Side-chain swaps in a minibinder against a polyketide cyclase

Our target is a polyketide cyclase from Gammaproteobacteria, possibly a single domain of it: MSTPYKEQRSTLIYVPKTSTISTSVDVKATPDQAWEVVGNFAGFDKFVDGLERIEMTGEGIRAVRKKFFADGHLVLEQLNSYDEQKHIMSWSLLFTNMDINNLWSSMRVEALPDGQARVYWDIAGEPANEDTLQPDFEDFIATFAAAALNNAKGLIEQAA

We start from this 64-residue minibinder: KLYKLDFGYNKEGEYTLEELKEMLEIAKEASKIPDKNPKADKQIEQFVKDFEEFVEEVEELEKQ

The two are predicted to dock like this:
């Protein structure tokens, strides 16, 4: 169930200046059906492995999700933009005790020519630990996002 | 006037003082939701304190 957002206040949103890690999956479902799953900022626990619970604070733009992972990690992220019609949203990291710093993400769904959909999760960031190499961090992120999108694909196609 | 968020994990963000205050209030509310790991609760409390200090610094700058 989506909640209508109030008219967005004027804000300046972080947008990465360099390349992002882009992960995608094709789904045998319409863009609206895909968005019902991946466009739910509060609902990533349905497809992100190890994510046990999400608690929301606030509604709409500026809302914060507090993500509780089974391994004890905690993540706070804030919703920066949301466009139901264009099927795109973005958010930024406020706090984590994972080895992640300065994280930005977007989720978007594009229509394919046959009426099916492609889901993109774009992520930018760096490790918090200076001993972690950027390529190793990026491999971790790409693996995480690919697994999550594959799970989301299953949910989307099962409901279609 | 926009201020760059210069602490924590979103260092590239730019916000007005009013926006920073709204973000801080939401972060404070979120920090009260307990975690089963008390170390995590302590870490988020420190983040909120750092955020409060940043907002206070911005408030002082606006007096100038």
């Amino acid at each position: 169930m989506s909640t209508p957002y109030k008219e967005q206040r004027s804000t300046l949103i972080y947008v990465p200046k360099t390349s992002t890690i882009s992960t995608s999956v094709d789904v045998k479902a319409t863009p609206d059906q895909a968005w019902e799953v991946v466009g739910n900022f509060a609902g990533f626990d349905k497809f992100v492995d190890g994510l046990e619970r999400i608690e929301m604070t606030g509604e709409g733009i500026r809302a914060v999700r507090k993500k509780f992972f089974a391994d004890g990690h905690l993540v706070l992220e804030q919703l920066n933009s949301y466009d139901e019609q264009k099927h795109i949203m973005s958010w930024s990291l406020l706090f984590t005790n994972m080895d992640i710093n300065n994280l930005w993400s977007s989720m978007r769904v594009e229509a394919l020519p046959d009426g099916q959909a492609r889901v993109y999760w774009d992520i930018a960031g760096e490790p918090a630990n200076e001993d972690t190499l950027q390529p190793d961090f990026e491999d971790f992120i790409a693996t995480f996002a690919a697994a999550a999108l594959n799970n989301a694909k299953g949910l989307i196609e099962q409901a279609a | 006037k926009l201020y760059k968020l210069d602490f924590g994990y979103n260092k590239e963000g730019e916000y007005t003082l009013e926006e920073l205050k709204e973000m801080l209030e939401i972060a404070k509310e979120a920090s009260k939701i307990p975690d089963k790991n008390p170390k995590a609760d302590k870490q988020i409390e420190q983040f909120v304190k750092d955020f409060e200090e940043f907002v206070e610094e911005v408030e002082e700058l606006e007096k100038q």

All the complexes we will discuss are computer models, so every binding outcome is a prediction rather than a measurement.

The site lies mostly on the target's strands. The binder's first helix crosses target T57, R62 and V64, and the following loop passes target E52, K66 and F68. The second helix covers the hydrophobic target residues L76, L94 and F95, while an early binder loop reaches target L93 and N102. Each mutant is made from, and compared with, the best design so far, which I call the reference.

We begin with K11→I and I33→K together, and the predicted outcome is a loss of binding. In the reference, binder K11 only grazes target N101 and N102, while I33 rests against target E55 and F68 and hydrogen-bonds through its backbone to K66. The mutant cannot be placed reliably on the target, and we cannot divide the blame between the swaps.

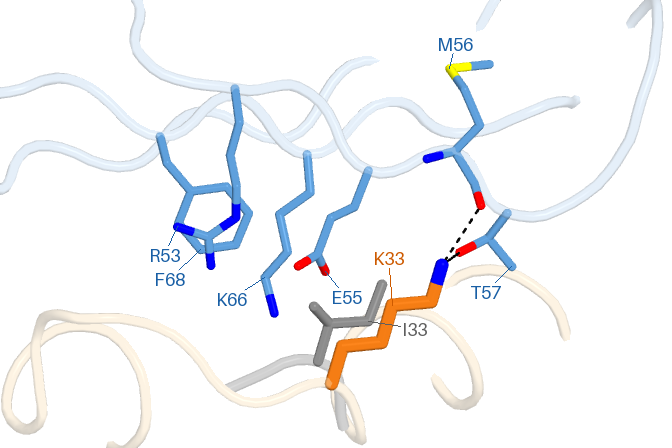
I33→K near target E55, K66 and F68, with the old side chain in gray, the new in orange and target residues in blue. Here and below, any dashes link polar atoms that lie close in one sampled model; the discussion ignores those that don't recur across predictions.

The binder with E14→K is expected to bind about as avidly as the reference. This loop glutamate has no lasting contact, and the lysine merely brushes target R9. Charge seems to matter little here, and we keep E14.

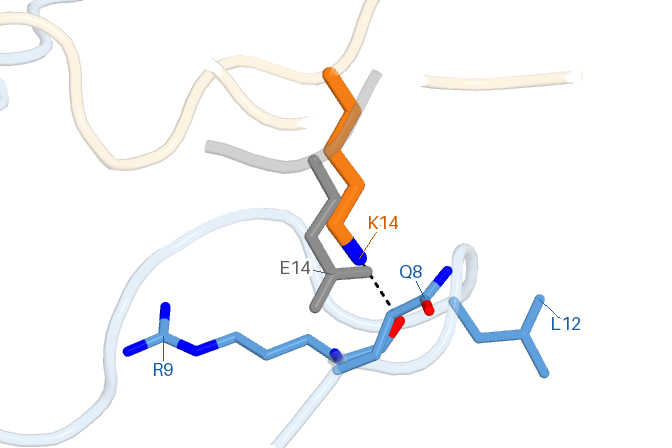
E14→K beside target Q8, R9 and L12.

The E19→K mutant is predicted to bind far less strongly. E19, on the binder's first helix, forms a salt bridge with target R62, and with lysine there is no dependable model of the complex. Turning an attraction into a repulsion is the plausible cause.

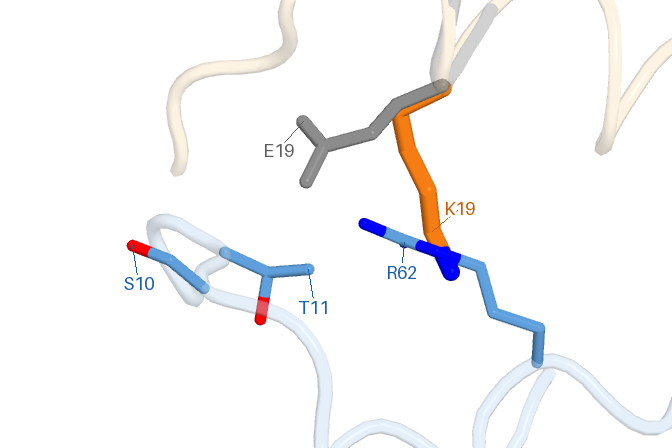
E19→K, laid onto the reference pose, with target S10, T11 and R62.

With I26→L, the binder is modelled as tighter than the reference. Both isomers sit on the first helix against target T57, R62 and V64, so the local contacts do not explain the gain. Elsewhere, binder Y15 now meets target T11, and binder E19 hydrogen-bonds to it, which may mean that leucine seats the helix better. We carry L26 forward.

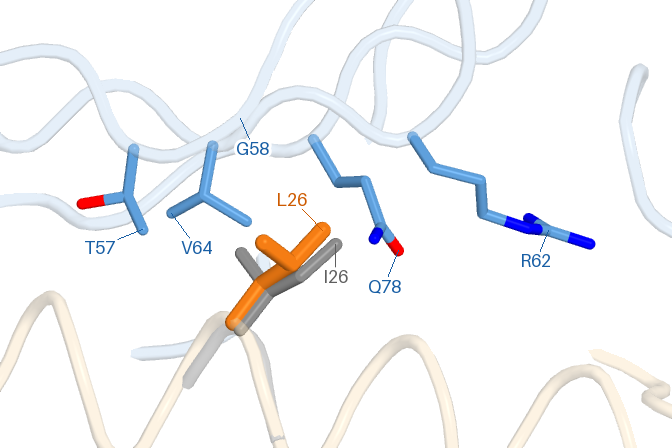
I26→L among target T57, R62 and V64.

The expected outcome of E14→Y is no real change in binding. In this reference, binder E14 makes a backbone hydrogen bond to target T11. The tyrosine only skims target I13, and binder Y15 loses touch with T11. The ring apparently finds nothing to settle into, so E14 stays.

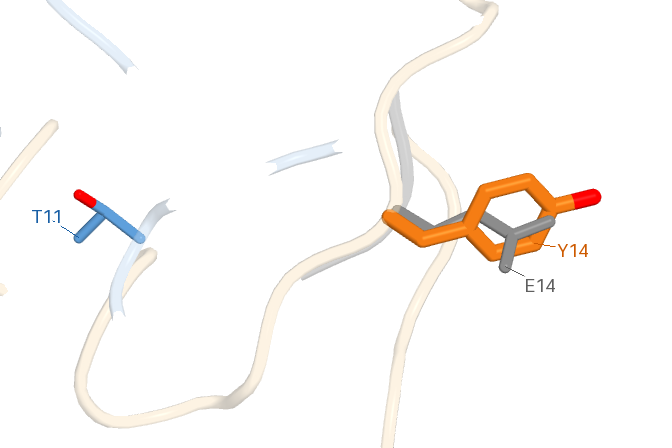
E14→Y next to target T11.

The binder with F47→L is expected to bind far less avidly. From the second helix, the phenylalanine lies against target L94 and F95, whereas the leucine mutant finds no convincing position. Leucine is hydrophobic too, so I infer that the ring's size or flat shape matters.

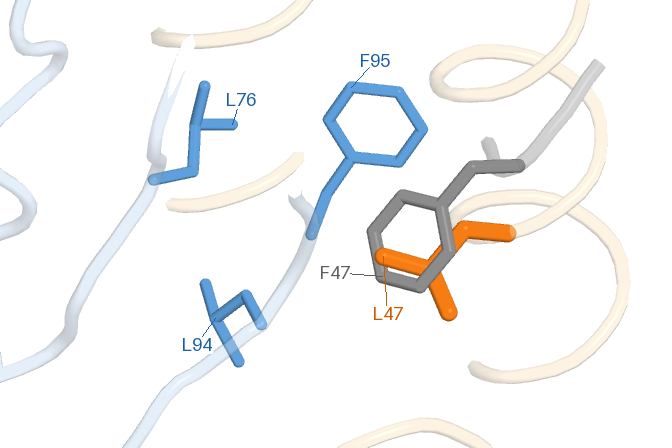
F47→L facing target L76, L94 and F95.

The mutant combining E12→D and F47→I is predicted to bind less strongly. Binder residue 12 loses its contact with target Y14, and I47 reaches target F95 but no longer L94. The binder shifts, and its Y9 gives up a backbone hydrogen bond to target N102. Losing the ring is a reasonable suspect, though this pair does not separate the two effects.

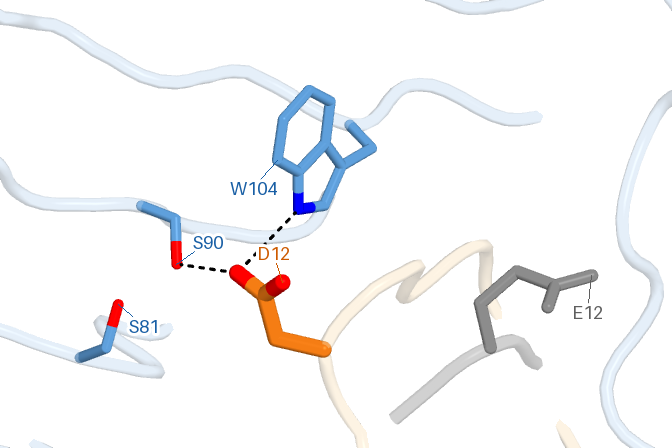
E12→D, with the old binder laid onto the new pose, near target S81, S90 and W104.

With I44→K, the binder is modelled as much looser. I44, on the second helix, nestles against target L76 and F95, and the lysine mutant yields no trustworthy pose. Burying a charge against such greasy residues is presumably too costly.

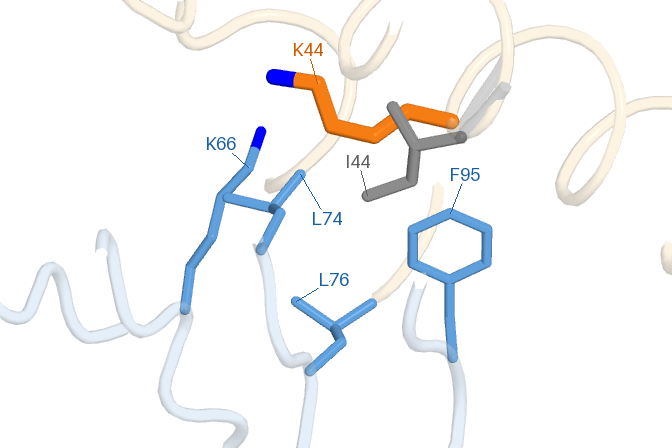
I44→K, laid onto the reference pose, with target K66, L74, L76 and F95.

The predicted outcome of K36→H is a loss of binding. The loop lysine forms a salt bridge with target E52, while histidine holds no stable contact. Being shorter and mostly uncharged at neutral pH, it is probably a poor partner for that glutamate.

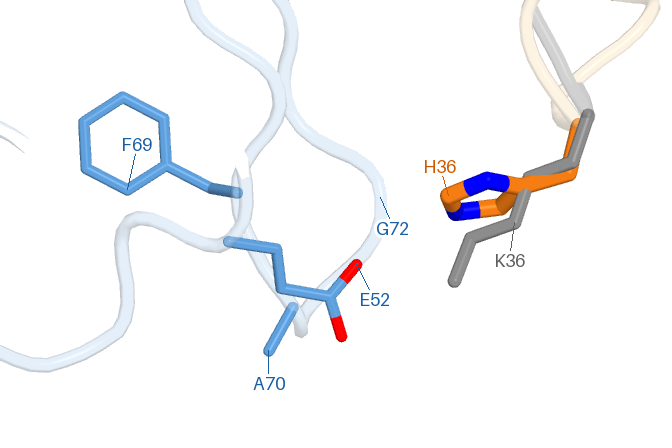
K36→H near target E52, F69 and A70.

The binder with E19→I is expected to bind less avidly. In this reference, E19 forms salt bridges with target R9 and R62 and hydrogen-bonds to T11. Isoleucine keeps none of this. The binder moves, bringing its A40 and I44 onto target L74 but costing its Y9 contacts with target L93, F95 and N102. Taken with the lysine result, this suggests the negative charge itself is useful.

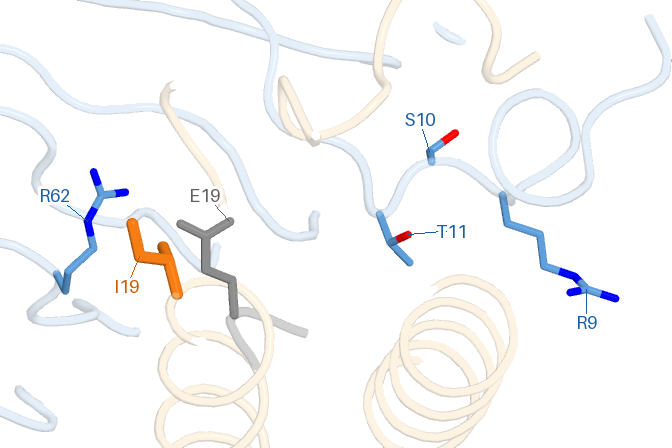
E19→I with target R9, T11 and R62.

The I44→L mutant is predicted to bind far more strongly. Leucine keeps target L76 and F95 and adds L74. Other parts of the binder engage as well: A30 meets target L76, Y9 meets target T96, and the backbone of L26 hydrogen-bonds to target T57, although E19 loses some contact with target T11. Leucine branches farther from the backbone than isoleucine and suits helices better, and either property could improve the fit. This becomes the reference.

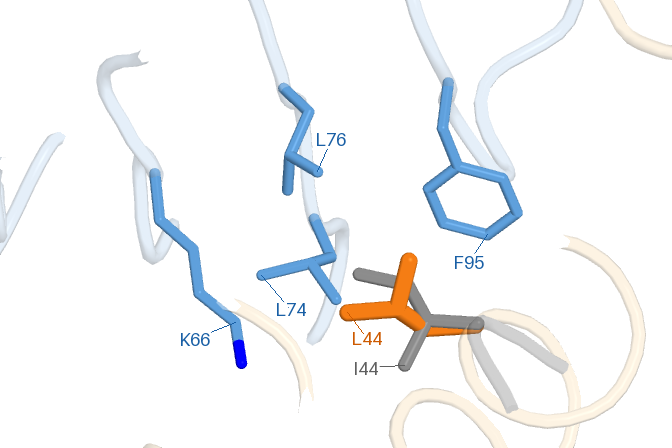
I44→L facing target L74, L76 and F95.

With I33→R, the binder is modelled as looser. Arginine turns the contact with target E55 into a salt bridge and keeps the backbone hydrogen bond to K66. The first helix gains contacts with target Q78 and R62, but loses its hydrogen bond to T57 and its contact with L76. The new salt bridge apparently does not pay for that rearrangement.

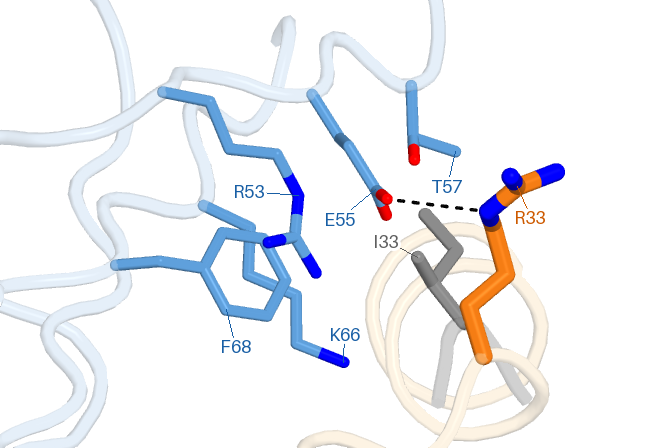
I33→R among target R53, E55, K66 and F68.

The computed outcome of P34→W is a large loss of binding. Either residue makes only glancing contact with target R53 and F68, yet the binder shifts, losing hydrogen bonds to target T57 and N97. Proline may be holding the loop in shape, or tryptophan may simply be too bulky.

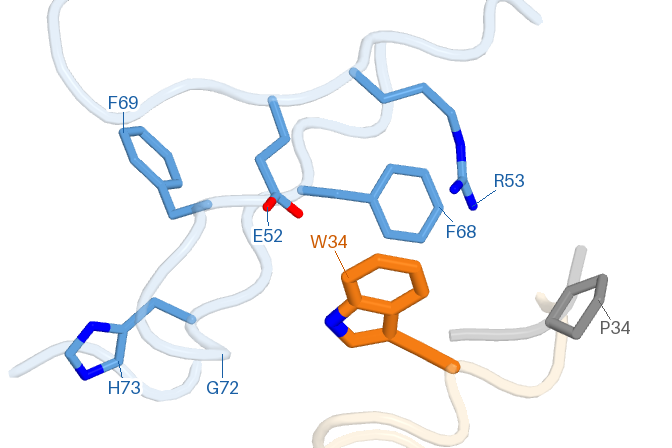
P34→W near target E52, R53 and F68.

The binder with D35→S is expected to bind more avidly. Serine keeps the contact with target F68 and adds L74. Along the same loop, binder I33 meets target F68, and binder K36 hydrogen-bonds to the backbone of target A70. There are costs, including the hydrogen bonds to target T57 and N97 and binder L44's contact with L74. Still, a small neutral residue seems to sit more comfortably beside these hydrophobic side chains, and we carry S35 forward.

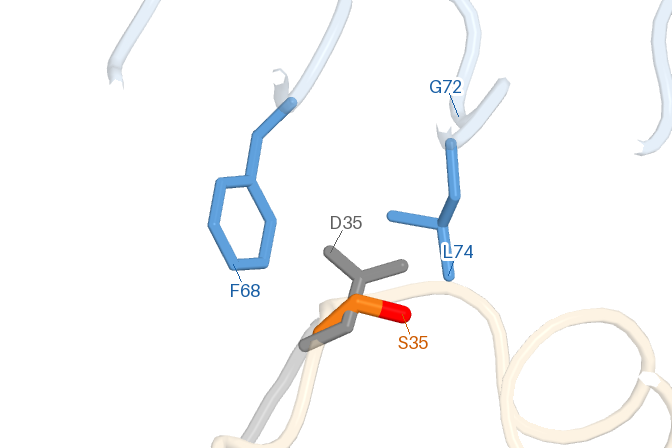
D35→S beside target F68, G72 and L74.

The F47→T mutant is predicted to bind less strongly. Threonine retains target F95 but misses L94. Contacts reshuffle elsewhere, with binder Y9 losing its backbone hydrogen bond to target N102. Leucine, isoleucine and threonine mutants have all fallen short here, which points to a need for the ring.

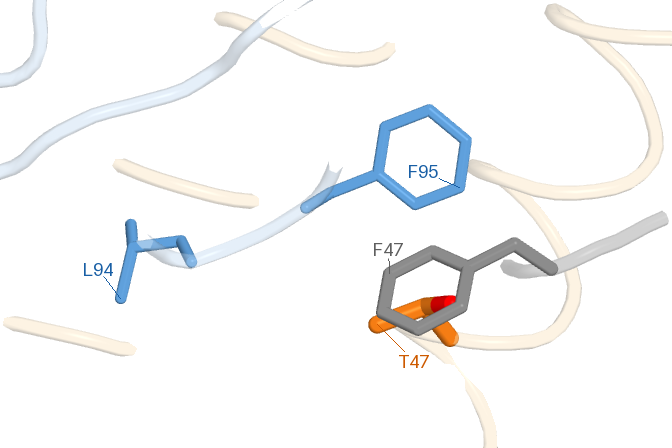
F47→T against target L94 and F95.

With Y9→P and E12→D together, the binder is modelled as tighter. Proline preserves the tyrosine's contacts with target L93, L94 and F95 and its backbone hydrogen bond to N102, and adds N101. Where binder E12 hardly reached target K17 and N102, D12 hydrogen-bonds to N102 through both backbone and side chain, despite the like charge of target E126 nearby. Binder Q43 also recovers its hydrogen bond to target N97. A stiffer loop may position the shorter acid well, but neither swap can be credited alone. We keep both.

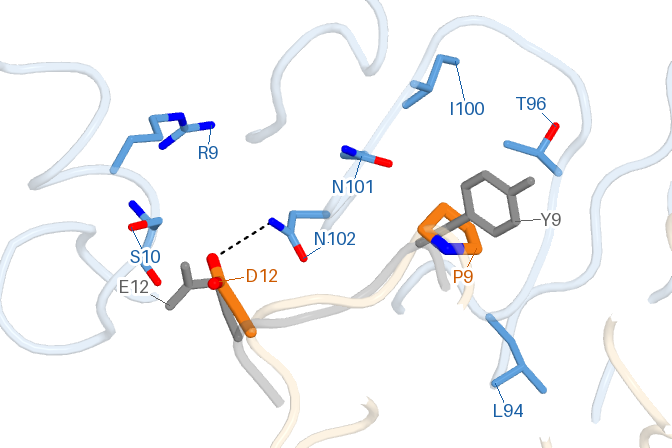
Y9→P and E12→D with target L94, T96, N101 and N102.

The best design overall carries Y9→P, E12→D, I26→L, D35→S and I44→L, and is predicted to bind far better than the start, with a confidently modelled interface: KLYKLDFGPNKDGEYTLEELKEMLELAKEASKIPSKNPKADKQLEQFVKDFEEFVEEVEELEKQ

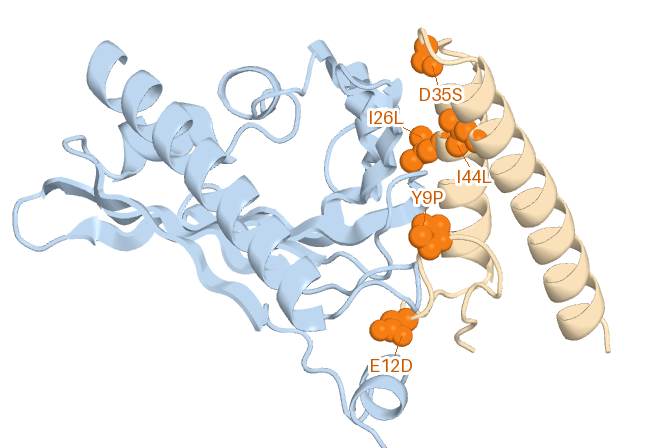
The whole complex, with the target in pale blue, the binder in pale orange and the side chains that differ from the start as orange spheres.

So what does this target want? The predictions favor a closely fitted hydrophobic center, with binder L44 and F47 over target L76, L94 and F95, and binder L26 against target T57 and V64. At 26 and 44 they prefer leucine to isoleucine. Around that center they favor complementary charges, with binder E19 opposite target R62 and binder K36 opposite target E52.

In the binder's loops, they favor isoleucine at 33, proline at 34, a small neutral serine at 35, and P9 paired with D12 beside target N102, while position 14 appears tolerant. They advise against a lysine at 44, giving up the ring at 47 or the original charges at 19 and 36, a long positive side chain at 33, and a bulky replacement for proline at 34.